# Nanobody variants against NikK

## The starting complex

The starting design was a 119-residue nanobody (VHH), modelled against a patch of loops and strands on the NikK protein from Rhodobacterales.

Target sequence: MAALLAPGPLAAHEFWIEPQAFAVAPGAPLVADLRVGEKLEGARYGYVPPNFTRFDILLGGAAHPVEGRPGDRPALSMPVEGTGLAVVVHVTRDYKLTYNSWDKFEAFLEHKDLSWVLARHEARGLPRDRVRERYSRHAKSLIAVGDGQGADREAGLLTEIVAQANPYTDDLSGGLPVRVLYRGAPRADTQVAVFARDPGGAVSVATYRTDAGGRAVIDVVPGHFYLVDSVVMRELEVSGPNDPAWESLWASLTFRVPE

Starting nanobody: EVQLVESGGGLVQPGGSLRLSCAASGFKFSFGVMSWVRQAPGKGLEWIGRIEIFGDTEYNPSLQSLVTISRDNSKNTLYLQMNSLRAEDTATYYCARENRALGYKLLYWGQGTTVTVSS

All structures were predicted, and the binding outcomes were calculated from their interfaces rather than measured. Numbering is sequential along each chain and follows no antibody scheme.

All three binding loops (CDRs) met the target. In CDR1, Phe31 lay against target Ala165 and Asp170, and Val33 against Gly174. In CDR2, Ile53 and Phe54 covered a strand surface around target Pro177 and Val217. In CDR3, Arg97 and Arg100 formed salt bridges with target Asp171 and Asp219, respectively, and both hydrogen-bonded to Ser173.

Each candidate carried one mutation and was compared with the template, the best design up to that point.

## The strand surface and the Ser173–Gly174 loop segment

The first candidate, I53V, removed one carbon from a CDR2 side chain touching target Pro177 and Val217. It ranked worse. No reliable binding arrangement emerged, perhaps because valine filled this nonpolar site less completely.

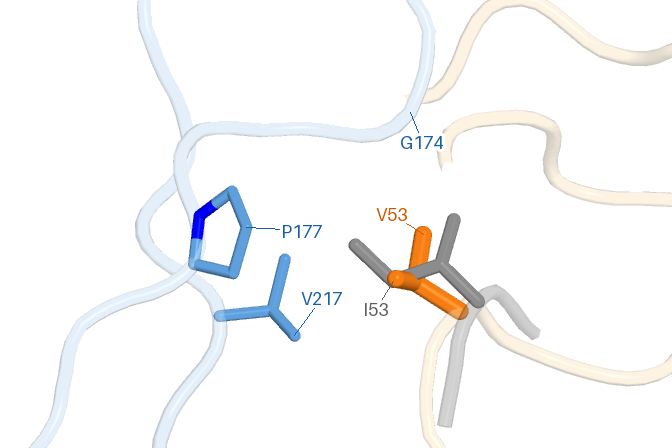
I53V is shown near target Gly174, Pro177 and Val217, with the old side chain gray, the new one orange and target residues blue. In every panel, a dashed line is a polar contact in that particular model; the description keeps to bonds found in a majority of the models.

A101Y placed an aromatic ring in CDR3, where alanine had only grazed target Ser173 and Val220. The calculation disfavored it and left the nanobody's placement uncertain. There may have been too little room for tyrosine.

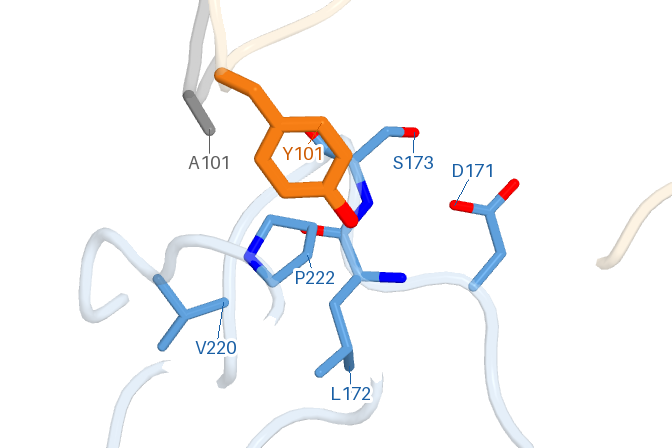
A101Y is overlaid on the template's pose near target Ser173 and Val220.

In CDR1, V33Y enlarged the residue resting on target Gly174. Predicted binding was weaker. The complex could not be modelled with confidence, but a bulky ring could plausibly prevent close approach to the glycine backbone.

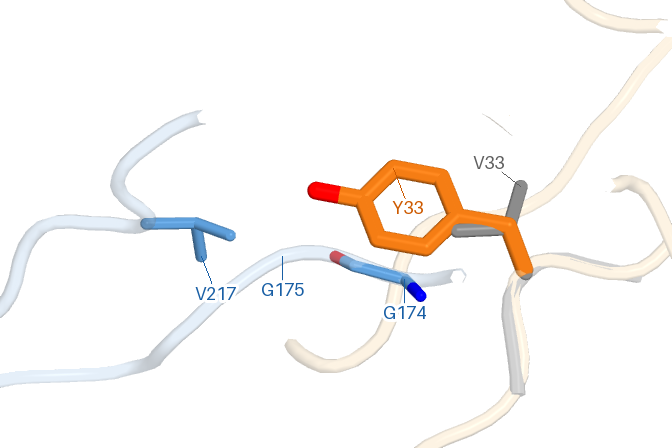
V33Y is overlaid on the template's pose near target Gly174, Gly175 and Val217.

## CDR3 along Ser173

R100K replaced an arginine that paired with target Asp219, touched Gly174 and Val217, and hydrogen-bonded to the backbones of Ser173 and Val217. The mutation was expected to hurt, and it yielded no dependable pose. Lysine keeps the charge but lacks arginine's flat, branched array of hydrogen-bond donors, which may have mattered here.

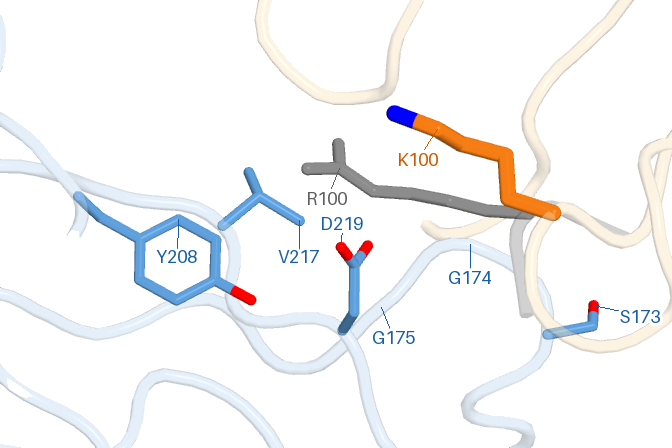
R100K is overlaid on the template's pose near target Ser173, Val217 and Asp219.

N99M exchanged the small amide lying against target Ser173 for methionine. This candidate ranked below the template. Its contacts were uncertain, though a nonpolar side chain may have been a poor neighbor for the serine.

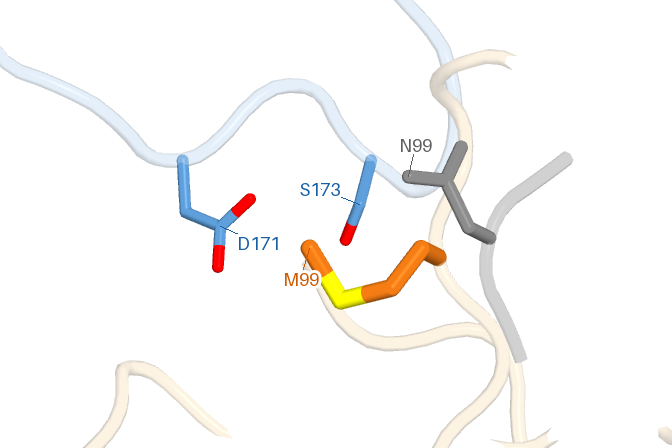
N99M is overlaid on the template's pose near target Asp171 and Ser173.

E98R reversed the charge of a residue in only marginal contact with target Ser173. Predicted binding weakened, and no well-defined complex resulted. The glutamate's minimal contact did not explain the loss.

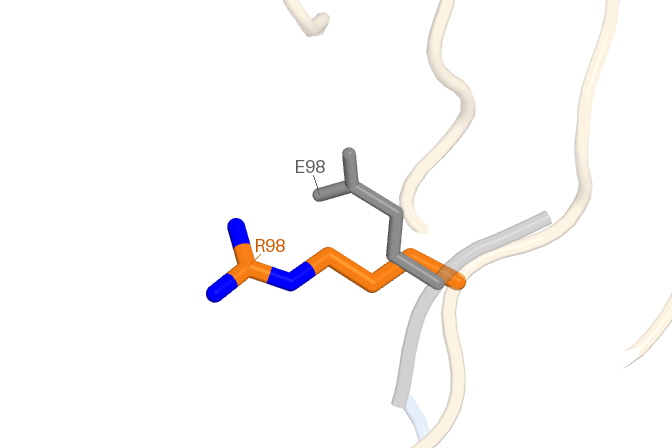
E98R is overlaid on the template's pose, with no target residue close enough to draw.

## CDR1 and CDR2 around Pro177

F54K substituted lysine for the ring that lay across target Pro177, Arg215 and Val217. It was disfavored, so the starting design remained the template. The pose was uncertain; lysine probably offered less nonpolar surface while bringing a positive charge close to target Arg215.

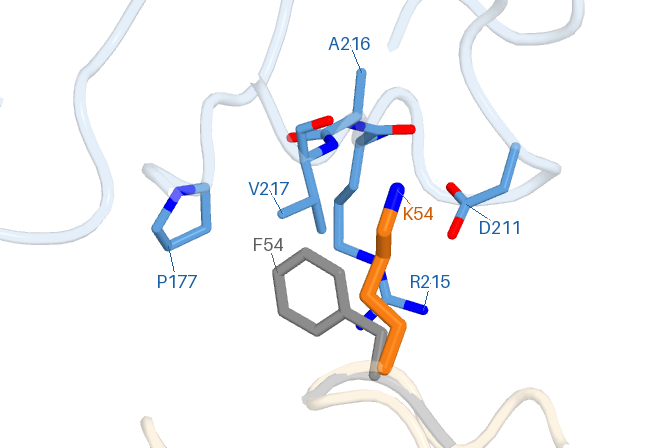
F54K is overlaid on the template's pose near target Pro177, Arg215 and Val217.

F31L traded the ring touching target Ala165 and Asp170 for a smaller, branched side chain. Predicted binding was far stronger, and this candidate became the template. Leu31 kept both contacts and also reached target Pro177, while binder Lys28 gained a salt bridge to Asp170. Leucine seemingly fitted the site better, letting CDR1 settle against the target.

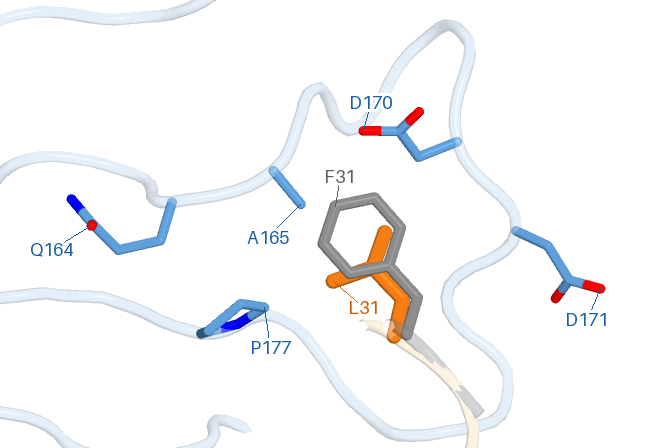
F31L is shown near target Ala165, Asp170 and Pro177.

F54A cut the side chain covering target Pro177, Arg215 and Val217 down to a methyl group. The candidate ranked far worse and could not be placed reliably. Together with the lysine result, this suggested that the strand surface needed a large hydrophobic partner.

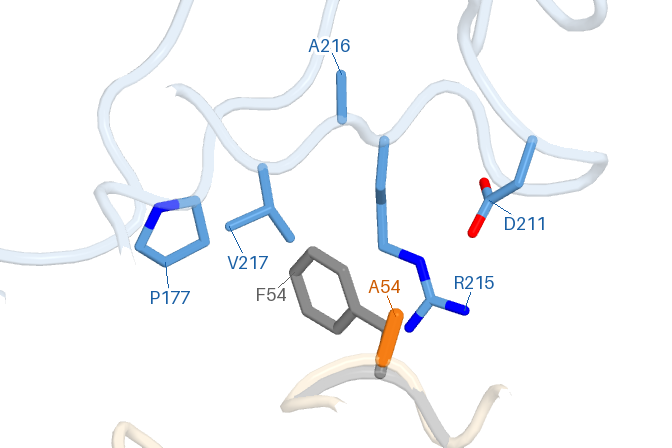
F54A is overlaid on the template's pose near target Pro177, Arg215 and Val217.

L31W put tryptophan where leucine met target Ala165, Asp170 and Pro177. The calculation strongly disfavored it and gave no trustworthy arrangement. Both aromatic residues had now ranked below leucine, consistent with limited space at this position.

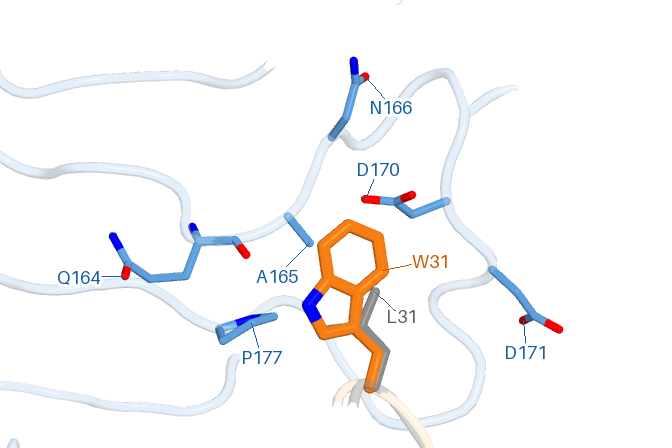
L31W is overlaid on the template's pose near target Ala165, Asp170 and Pro177.

## CDR3 and the neighboring target loops

N99R introduced a long, positively charged side chain in place of the asparagine beside target Ser173. It ranked better and was carried forward with F31L. Arg99 still touched only Ser173, but binder Arg100 gained a contact with target Gly175, and binder Leu102 with target Val221. Unlike methionine, tested on the earlier template, arginine may have suited the polar, acidic surroundings and shifted the loop, although it formed no salt bridge to the target.

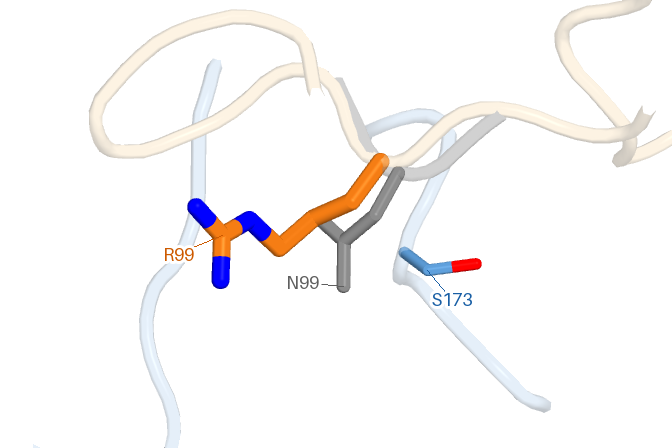
N99R is shown beside target Ser173.

R100K was then tested on this template, where the arginine engaged target Ser173, Gly174, Gly175, Val217 and Asp219. Predicted binding was again weaker. Lysine retained the Ser173 backbone hydrogen bond, the Gly174 contact and the Asp219 salt bridge, but lost Gly175 and both interactions with Val217. Binder Ile53 also exchanged its contact with target Pro177 for one with Gly174. Charge alone therefore appeared insufficient.

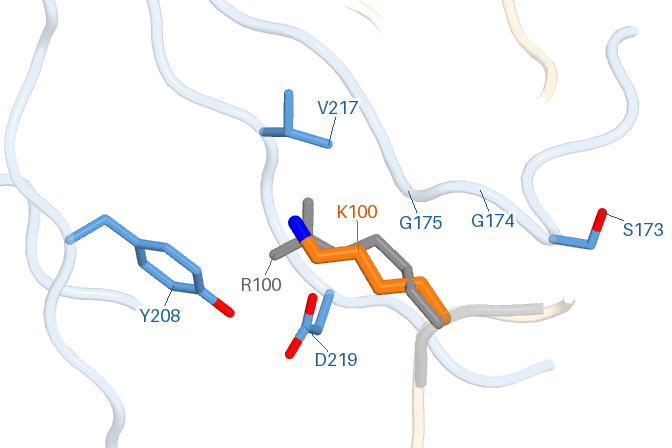
R100K is shown near target Ser173, Gly175, Val217 and Asp219.

L106I moved the branch point of a CDR3 side chain that had no persistent contact with the target. The calculation favored the mutation, and it joined the template. Isoleucine made no lasting contact either, so the interface offered no explanation; an effect on loop shape was one possibility.

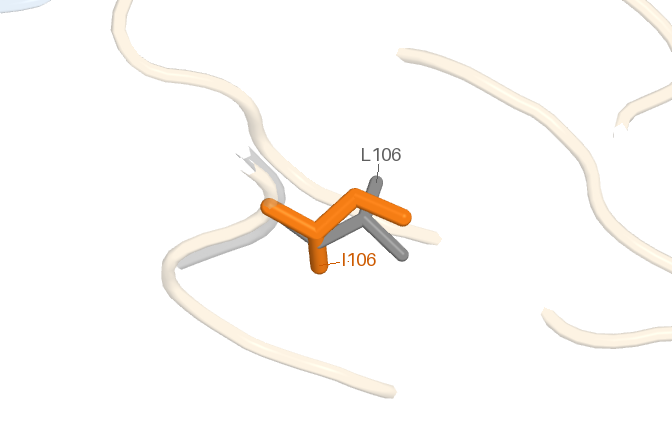
L106I is shown with no target residue close enough to draw.

## The Asp170–Pro177 stretch

L31R brought a positive charge to the position contacting target Ala165, Asp170 and Pro177. Predicted binding was much weaker. Arg31 kept Ala165 and formed a salt bridge with Asp170, but it lost Pro177, and binder Lys28 lost its own contact and salt bridge with Asp170. The new ion pair apparently just replaced an existing one, at the cost of nonpolar packing.

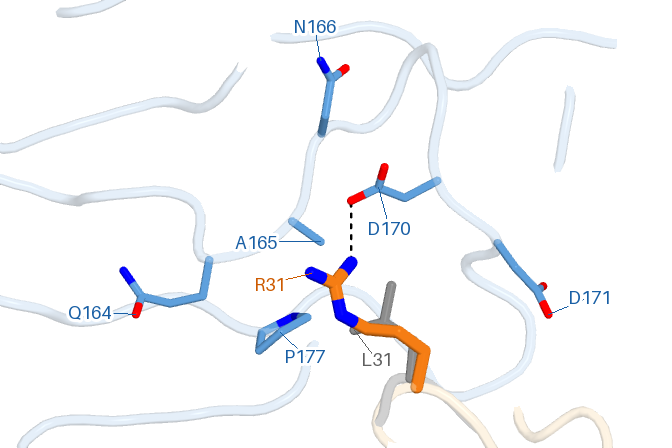
L31R is shown near target Ala165, Asp170 and Pro177.

I53F enlarged the side chain resting on target Pro177 and Val217. It ranked far below the template. The ring kept those contacts and extended to target Gly174 and Gly175, while binder Arg100 lost its contact with Gly175. Phenylalanine may thus have crowded CDR3, whereas valine had seemed too small.

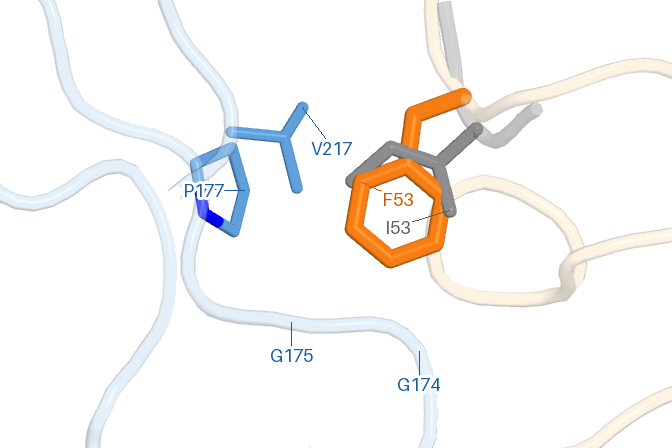
I53F is shown near target Gly174, Gly175, Pro177 and Val217.

E98A removed the acidic group from the residue that lightly brushed target Ser173. This mutation was expected to hurt. Alanine remained just as peripheral, but packing was lost between binder Lys28 and target Asp170, binder Arg100 and target Gly175, and binder Leu102 and target Val221. Since arginine had also ranked worse here, Glu98 may have helped organize the nanobody's own loops.

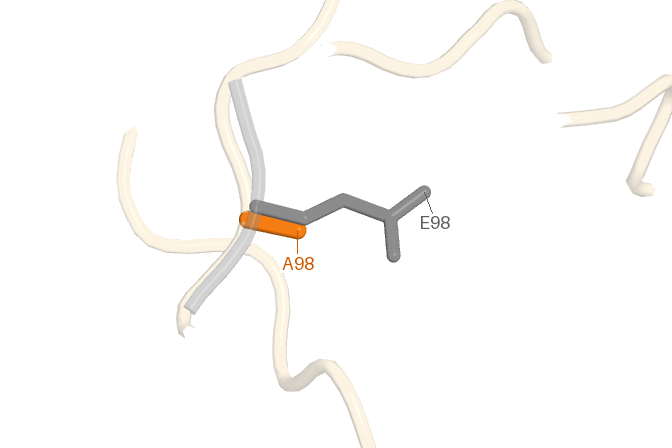
E98A is shown with no target residue close enough to draw.

## The whole interface

The best-ranked design combined F31L, N99R and L106I. Its predicted binding was far stronger than that of the starting design, and its interface was modelled with moderate confidence.

Final nanobody: EVQLVESGGGLVQPGGSLRLSCAASGFKFSLGVMSWVRQAPGKGLEWIGRIEIFGDTEYNPSLQSLVTISRDNSKNTLYLQMNSLRAEDTATYYCARERRALGYKILYWGQGTTVTVSS

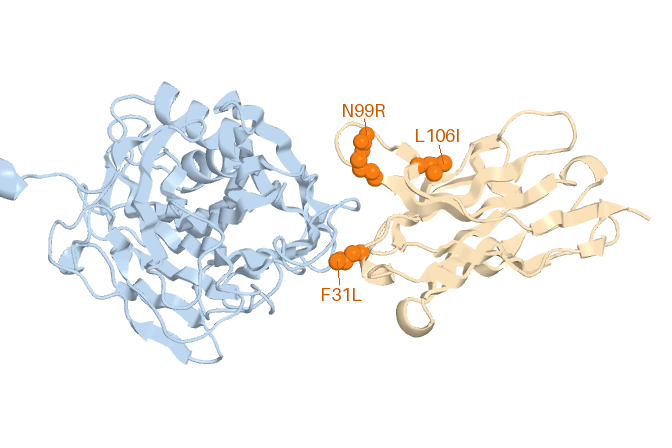
The final complex is shown with NikK pale blue, the nanobody pale orange, and the side chains introduced by F31L, N99R and L106I as orange spheres.

The predictions favored well-fitted hydrophobic side chains around target Pro177: leucine at binder position 31, isoleucine at 53 and phenylalanine at 54. Positive residues met the target's acidic loops, with binder Lys28, Arg97 and Arg100 paired to Asp170, Asp171 and Asp219, respectively. Of these three, only position 100 was varied, and arginine was preferred, probably because it also bonded to the backbone of target Val217. The calculation further favored binder Glu98, Arg99 and Ile106, whose contributions appeared largely indirect.

On the same predicted evidence, a binder for this site should avoid aromatic bulk at positions 31, 33, 53 and 101, smaller side chains at 53 and 54, and methionine at 99. It should also avoid positive charge at 31, 54 and 98, despite the acidic target residues at this site.